# Nanobody mutations against a bacterial Fur family transcriptional regulator

The target is a bacterial Fur family transcriptional regulator: MAARKNATQPKLTDYQDRLRSAGLRSTSPRVAVLRELESATSPLSHADLVEALGEEGYDRVTIYRNLTDLTEAGLVVRADLGDHVWRFELKREEKAHQGTHPHFTCTDCGTVACLPSESVRLSSTKGAPKSVAARSVDIQLRGLCDQCG

The starting binder is a nanobody, numbered sequentially rather than by an antibody scheme: QVQLVESGGGVVQTGDSLMLSCTVSGHTSDIHAMGWFRQTPRKQREFVAAIDIGMNFPIYGNSVKGRFTVSRDNAKNMVYLRMNSLKPEDTAVYFCAVSRGPLEEMYDPENVDYWGQGTQVTVSS

This is the structural model for those sequences.
């Protein structure tokens, strides 16, 4: 298997390869959505992406359909962090081999923070579904952030 | 079980505005879309507007686009229909509707999983 030389934008080529491997055509709006999700420090809503990508000329319908397609293709993970608004983040296979990480959401201001996986330990799972013991669950913490508490 | 309760209907004049609301309660965790249909006597229910719950993305029927706005309150499990520039042709019973299917299928009333009891809107000349 020969390594491919990339004489232009390595990051663009990486997104294009991810899209093709998932069975999707590589299009500018799909690449733009993946780029924004990768650079984000927390999961983004559809509205967040519309705001972030509006300067590049992508409208809300295009972003809506791409989020749906990327989620169906398994490149993007969708979650409700307790406020009944879907948020999206890249599914990270190689760097997230420990599975999902906990999220903290402020119940007052809505700030979201990604926590290290080791921040939460489950000391006893007796009586819980098998998915809890295997840590194949989403861990979401809700409370007041330092600015609201 | 899912319960839908509409309010806000009434009699108004041409050109007026009116806002309908619908409270959705019960087992709502797998609902994907909320919206509104309307019906006049002897006609099938007509799609008015719907909104994708998770993305807050709205769609509209052609006859109301630009005049009506659908929105929701995430915290209260409510969906609203703001109706501006009302015409006599908007006179109908308005039904709140929810679906477990995707937003794109809400145009067809057969894809609605739960209906409200309806609220009358009458627009006089």
């Amino acid at each position: 298997m020969a390594a491919r030389k990339n004489a232009t934008q390595p990051k663009l080529t990486d997104y294009q390869d991810r899209l093709r491997s998932a069975g999707l055509r590589s299009t500018s709006p799909r690449v733009a959505v993946l780029r924004e999700l990768e650079s984000a420090t927390s999961p983004l809503s559809h509205a967040d992406l519309v705001e972030a990508l509006g300067e590049e000329g992508y409208d809300r319908v295009t972003i809506y359909r791409n989020l749906t397609d990327l989620t169906e293709a398994g490149l993007v993970v969708r979650a409700d962090l307790g406020d009944h608004v879907w948020r999206f983040e890249l599914k990270r296979e190689e760097k997230a081999h420990q599975g999902t990480h906990p999220h903290f959401t402020c119940t007052d201001c809505g700030t979201v923070a990604c926590l290290p996986s080791e921040s939460v330990r489950l000391s006893s799972t007796k009586g819980a579904p098998k998915s809890v013991a295997a840590r194949s669950v989403d861990i979401q913490l809700r409370g007041l952030c330092d600015q609201c508490g | 079980q899912v319960q839908l309760v509409e309010s806000g209907g009434g009699v108004v004049q041409t050109g007026d505005s009116l806002m309908l609301s619908c409270t959705v309660s019960g087992h709502t965790s797998d609902i994907h879309a909320m919206g509104w249909f309307r019906q006049t006597p002897r006609k099938q229910r007509e799609f008015v507007a719907a909104i994708d719950i998770g993305m807050n993305f709205p769609i509209y029927g052609n006859s109301v686009k630009g005049r009506f706005t659908v929105s929701r309150d995430n915290a209260k499990n409510m969906v609203y229909l703001r109706m501006n520039s009302l015409k006599p042709e908007d006179t109908a019973v308005y039904f709140c509707a929810v679906s477990r299917g995707p937003l794109e299928e809400m145009y067809d009333p057969e894809n609605v999983d739960y209906w409200g009891q309806g609220t009358q809107v009458t627009v006089s000349s």

All structures and effects described here come from computational prediction, and none was measured.

## The CDR2 and CDR3 loops

The first variant combined M55F in the binder's CDR2 with P102L in CDR3, and predicted binding was weaker than for the starting design. Neither nanobody could be placed reliably on the target, so there were no contacts to explain the difference. The starting design remained the running best.

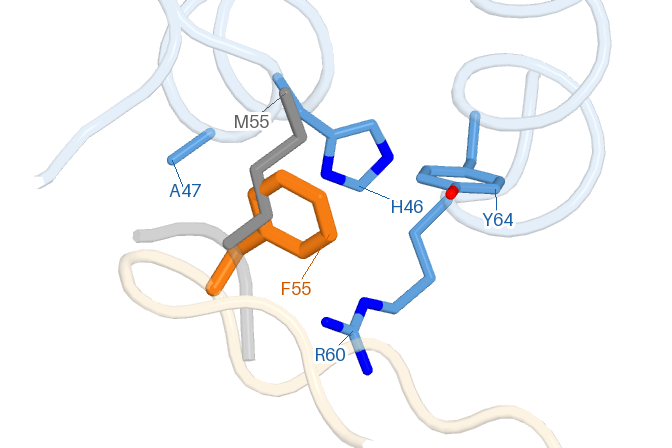
M55F near target H46, A47, R60 and Y64, with the old binder laid onto the new pose (old side chain gray, new one orange, target residues blue). Each close-up shows one of several predicted models, with close polar atoms joined by dashes; the text counts only contacts that most of the models share.

Pairing P102L with E105M, also in CDR3, improved the modelled interface. The nanobody now had a defined position, with L102 against target Y64, where a leucine offers a nonpolar surface to the aromatic ring. M105 made no consistent contact, so any contribution from removing the glutamate was probably indirect. Both mutations were carried forward as the running best.

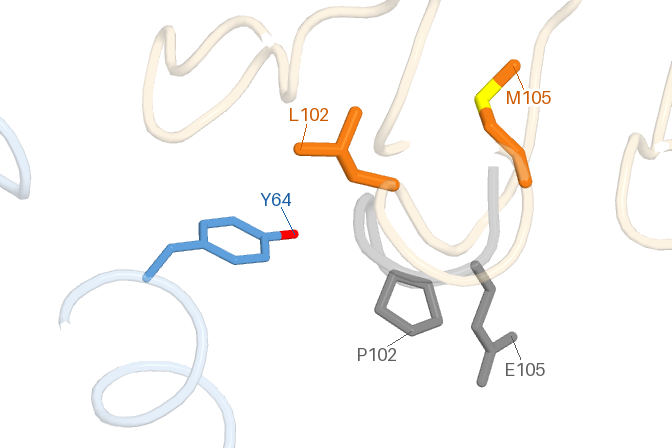
P102L and E105M with target Y64, the old binder laid onto the new pose.

## CDR2 and the target's Y64 and W86

With G54Y and F57Y together, predicted binding was much weaker. In the running best, the backbone of G54 hydrogen-bonded to the backbone of target W86, while F57 lay against target H46, R60, V61 and Y64. The variant could no longer be placed with confidence. A ring at 54 may have obstructed the close approach of the two backbones, or the hydroxyl at 57 may have fitted poorly.

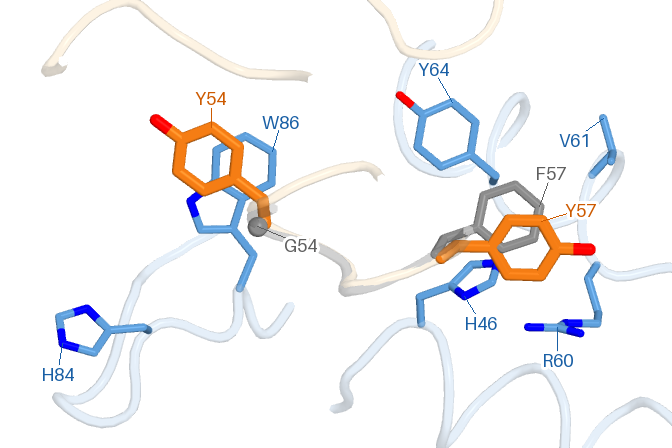
G54Y and F57Y laid onto the earlier pose, with target H46, R60, V61, Y64, H84 and W86.

M55I, made alone, was expected to reduce affinity sharply. M55 had nestled among target H46, Y64, L67 and F88, a largely hydrophobic group, and with isoleucine the binding position became uncertain. Both side chains are nonpolar, which pointed to shape as the problem. Isoleucine branches right beside the backbone and reaches less far, so it may have crowded the entrance to this site without filling it.

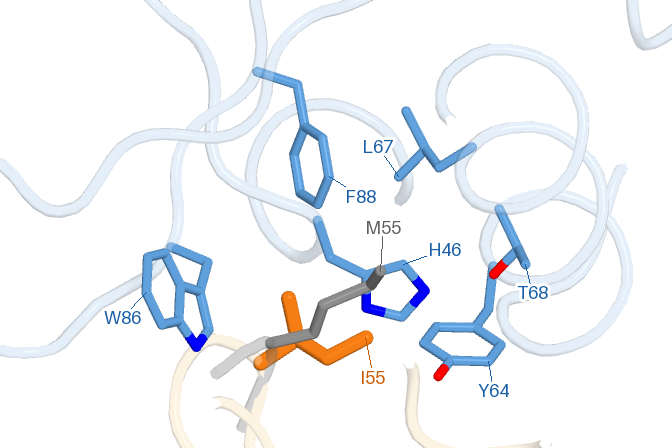
M55I with target H46, Y64, L67, T68, W86 and F88.

The modelled interface deteriorated badly with D52W and G54F, leaving no dependable arrangement of the two proteins. Binder D52 had both rested against target Y64 and hydrogen-bonded to it. Tryptophan is far larger and cannot accept a hydrogen bond as a carboxylate does, while phenylalanine again put a ring where G54 met the target's W86 backbone. Either could have been responsible.

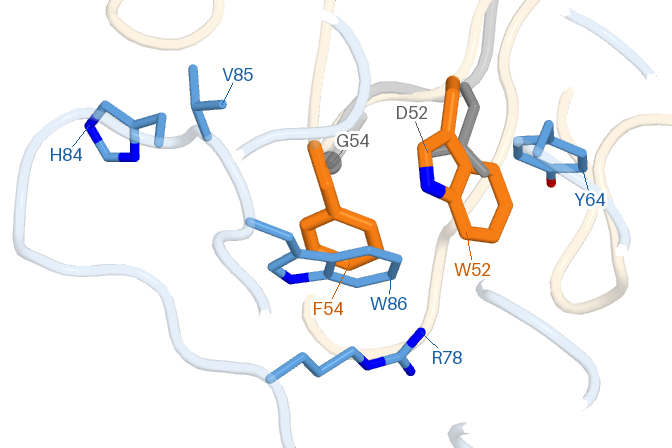
D52W and G54F laid onto the earlier pose, with target Y64, R78, H84, V85 and W86.

Next came D52N with F57P, for which predicted binding was also far weaker and the pose unreliable. Asparagine keeps the size of D52 and can still hydrogen-bond, though it loses the charge that may have strengthened the bond to target Y64. Proline removes the broad ring that covered target H46, R60, V61 and Y64, and it constrains the backbone. F57P was chemically the more drastic mutation, but the pair did not separate their effects.

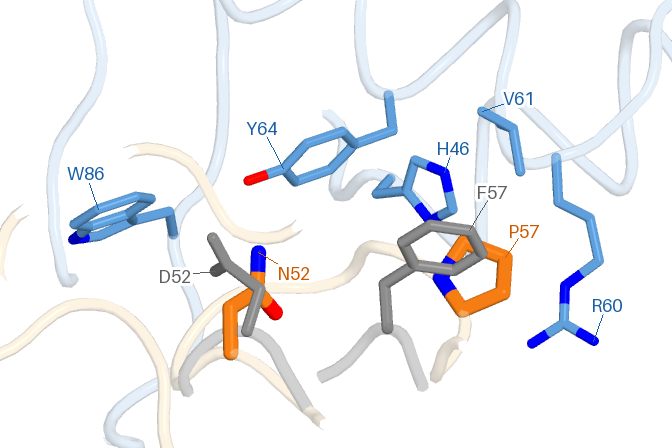
D52N and F57P laid onto the earlier pose, with target H46, R60, V61, Y64 and W86.

## The three loops around the target's Y64 helix and W86 loop

In CDR3, L102K with Y107F was expected to reduce affinity. L102 had leaned on target Y64, whereas Y107 had only grazed target R65, and the variant gave no trustworthy contacts. Putting a charged lysine in place of a nonpolar partner for the Y64 ring was a plausible cause, although the loss of the hydroxyl at 107 could not be excluded.

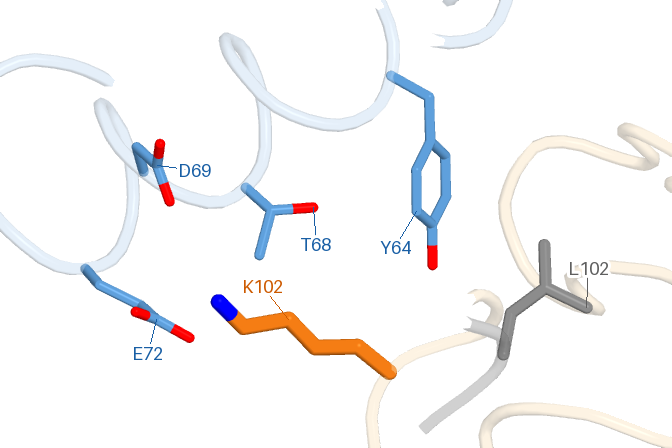
L102K laid onto the earlier pose, with target Y64, T68, D69 and E72.

Back in CDR2, G54T and P58I made predicted binding much weaker, and the nanobody lost its defined position. P58 had made only marginal contact with target R60, but its rigidity may have helped to position the neighbouring F57. Threonine is much smaller than the rings tried earlier at 54. If that position was responsible, even a modest side chain was enough to disturb the backbone pairing with target W86.

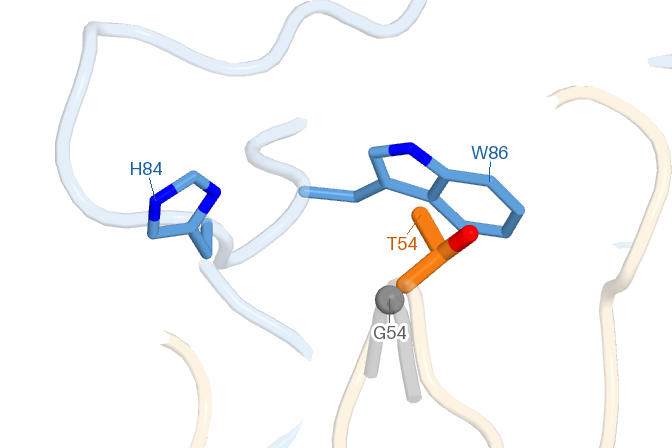
G54T laid onto the earlier pose, with target H84 and W86.

The single CDR1 mutation H32L caused a large deterioration of the modelled interface, with no settled pose. H32 had merely brushed target R78, too little contact to explain the loss. Its flat, polar ring may have supported the shape of the binder's loops in a way that leucine could not.

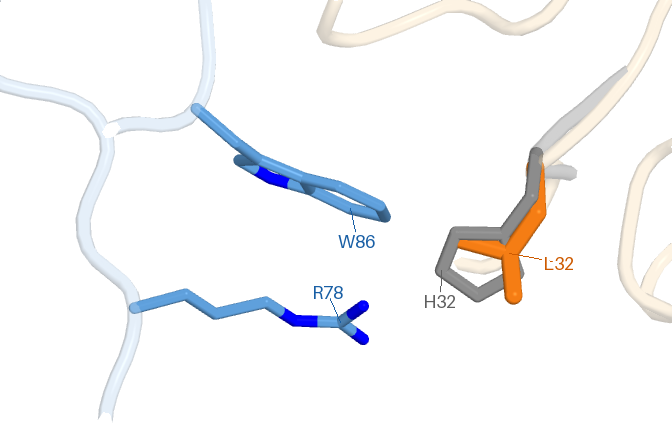
H32L laid onto the earlier pose, with target R78 and W86.

M55F was then made on its own in the running best, and predicted binding was stronger. F55 kept the methionine's contacts with target H46, Y64, L67 and F88 and added one with W86. A flat aromatic ring apparently filled this ring-lined site more fully than methionine, and without isoleucine's branch beside the backbone. This variant became the running best.

It also differed from the very first variant only by E105M. The same F55 and L102 had fared poorly alongside E105, so the mutation at 105 evidently mattered in the predictions, though no direct contact showed why.

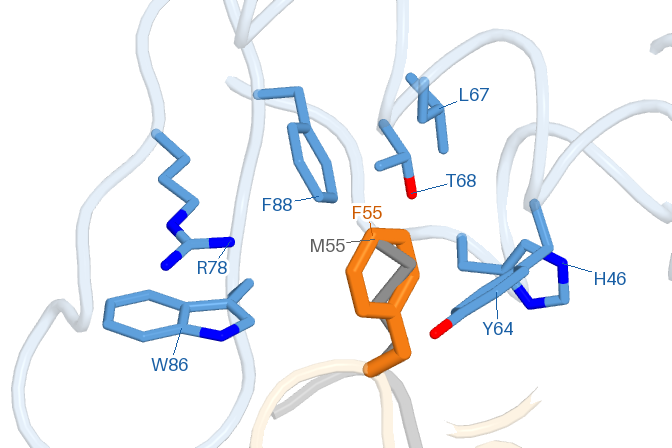
M55F with target H46, Y64, L67, T68, R78, W86 and F88.

G54E combined with F57Y was expected to reduce affinity greatly. Neither the G54 backbone bond to target W86 nor the contacts of F57 with H46, R60, V61 and Y64 could be recovered with any certainty. Aromatic, small polar and acidic replacements at 54 had now all accompanied large losses, consistent with a need for glycine's small size or backbone freedom. Each had come with a second mutation, however, so this remained an inference.

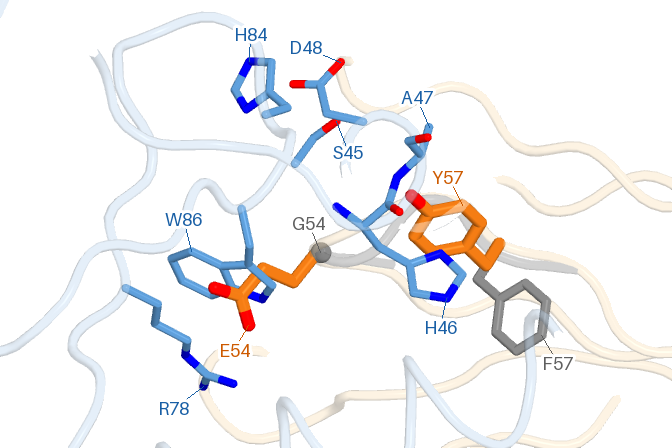
G54E and F57Y laid onto the earlier pose, with target S45, H46, A47, D48, R78, H84 and W86.

With A33V in CDR1 and G101N in CDR3, the modelled interface improved. Neither original residue had kept in contact with the target, whereas V33 just reached target Y64 and N101 lightly met Y64 and T68. Elsewhere, binder H32 settled against target W86, and the backbone of L102 gained a hydrogen bond to Y64. The larger side chains may have filled space around Y64 and nudged the loops into a closer fit. Their separate contributions were unknown, and both were kept in the new running best.

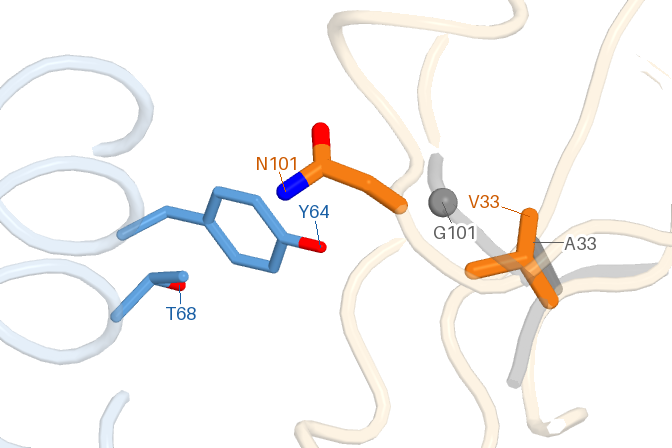
A33V and G101N with target Y64 and T68.

## Further positions in CDR1, CDR2 and CDR3

M34L in CDR1 with I53V in CDR2 left predicted binding essentially unchanged. Position 34 made no regular contact as either residue, and V53 skimmed target H84 just as I53 had. Both mutations preserved hydrophobic character at positions that offered the target little, which probably explained the tolerance. Neither was carried forward.

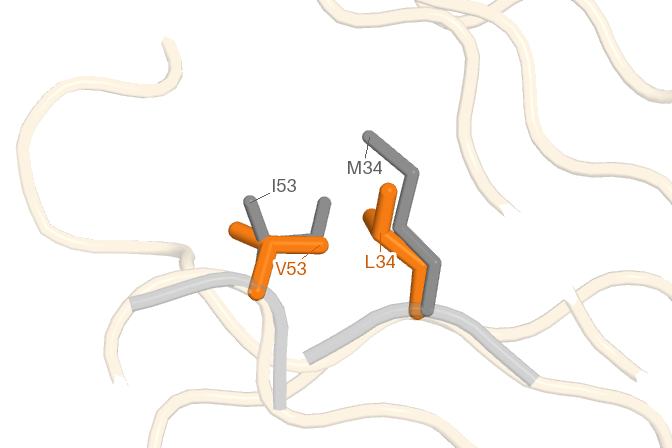
M34L and I53V, with no target residue close enough to be drawn.

The CDR3 pair R100T and D108S was expected to have little effect on affinity. Neither position engaged the target steadily before or after, so removing one positive and one negative charge broke no interaction there. Framework residue N74 did lose its contact with target H84, without an evident overall cost. The running best stood.

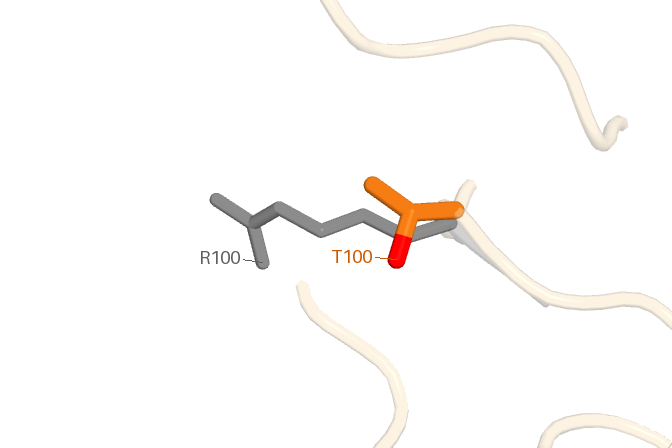
R100T, with no target residue close enough to be drawn.

When I53V was paired with Y107A, the modelled interface held about level. The light contact between position 53 and target H84 persisted. Y107 had no lasting contact with the target in the running best, and A107 had none either, suggesting that the large ring was dispensable in this design. The variant was not kept.

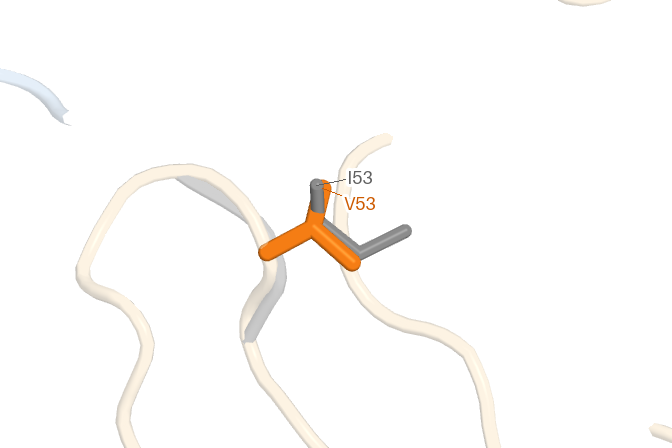
I53V, with no target residue close enough to be drawn.

For I53V with D108S, predicted binding was again about the same, and the running best stayed as it was. V53 remained at the edge of target H84, and S108, like the aspartate, stayed clear of the interface. With three different partners, shortening the side chain at 53 by one carbon had made no discernible difference.

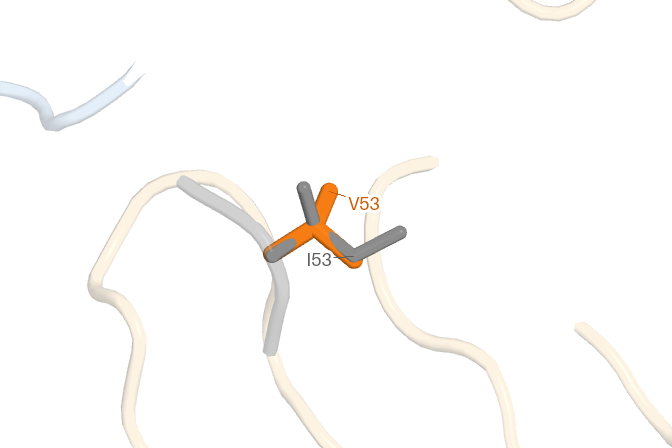
I53V, again with no target residue near enough to be drawn.

F57P in CDR2 together with L103Y in CDR3 was expected to reduce affinity severely, and no convincing pose remained. F57 had covered target H46, R60, V61 and Y64, and L103 had fitted against V61, Y64 and R65, so both mutations altered contacts with the same helical surface. Proline took away a ring, while tyrosine may have been too long or polar for the leucine's place. Since F57P had already appeared in another large loss, this said little about L103Y alone.

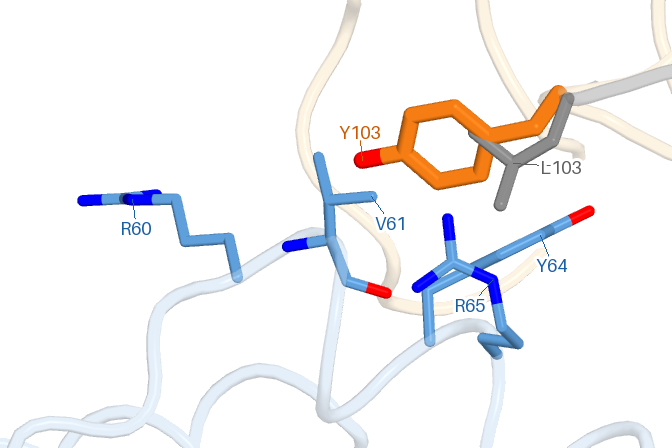
L103Y laid onto the earlier pose, with target R60, V61, Y64 and R65.

S29F in CDR1 and S99G in CDR3 produced no appreciable change in the modelled interface. Neither position held a contact with the target in either form. The new phenylalanine apparently had no target surface to lie against, so its hydrophobic bulk brought no gain, and the pair was not adopted.

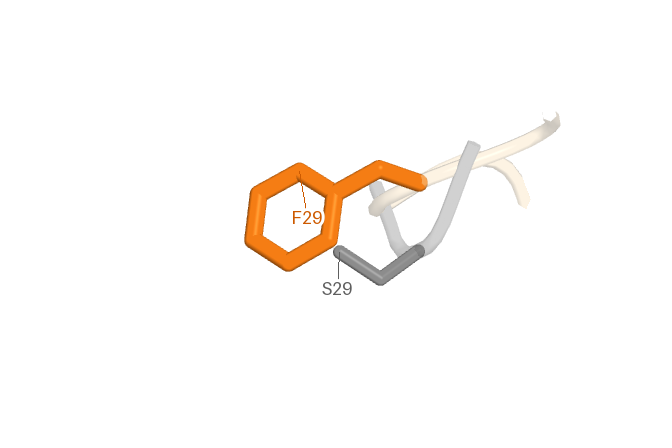
S29F, with no target residue close enough to be drawn.

## The interface as a whole

The best design overall carried A33V, M55F, G101N, P102L and E105M. Its predicted binding was far stronger than that of the starting nanobody, although confidence in the modelled interface was only moderate.

Its sequence was: QVQLVESGGGVVQTGDSLMLSCTVSGHTSDIHVMGWFRQTPRKQREFVAAIDIGFNFPIYGNSVKGRFTVSRDNAKNMVYLRMNSLKPEDTAVYFCAVSRNLLEMMYDPENVDYWGQGTQVTVSS

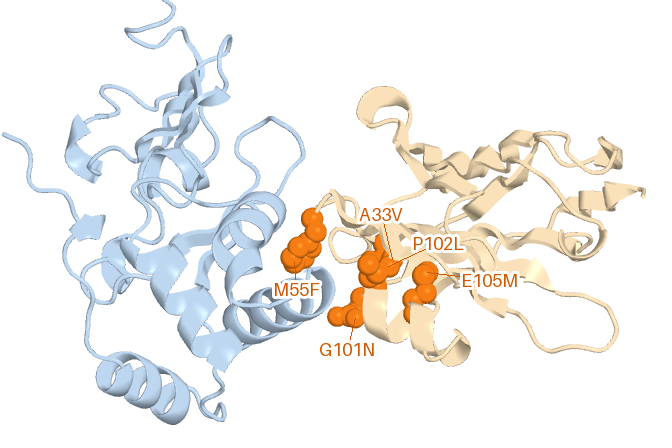
The final complex, with the target pale blue, the binder pale orange and the side chains that differ from the start shown as orange spheres.

The predictions favored a binder that surrounded target Y64. Binder D52 supplied a hydrogen-bonding side chain, F55 and F57 supplied aromatic rings, and L102 and L103 supplied aliphatic surface, with a further hydrogen bond from the L102 backbone. The clearest preference was at 55, where the site formed by target H46, Y64, L67, W86 and F88 suited phenylalanine better than methionine, and isoleucine poorly. F57 and L103 extended the contact over target V61 and its neighbouring arginines.

At the target's H84–W86 loop, the models favored glycine at binder position 54 for backbone pairing with W86, and histidine at 32 against the same residue. Framework R72 hydrogen-bonded to the H84 backbone and N74 lay against H84, though neither was mutated. V33 and N101 helped as a pair, and methionine was preferred to glutamate at 105 despite making no steady contact.

The predictions argued most directly against isoleucine at 55 and leucine at 32. On the less certain evidence of paired mutations, they also disfavored side chains at 54, replacing D52, F57 or P58, lysine at 102 and tyrosine at 103. Positions 29, 34, 53, 99, 100, 107 and 108 tolerated the mutations tried late in the run but offered no predicted gain.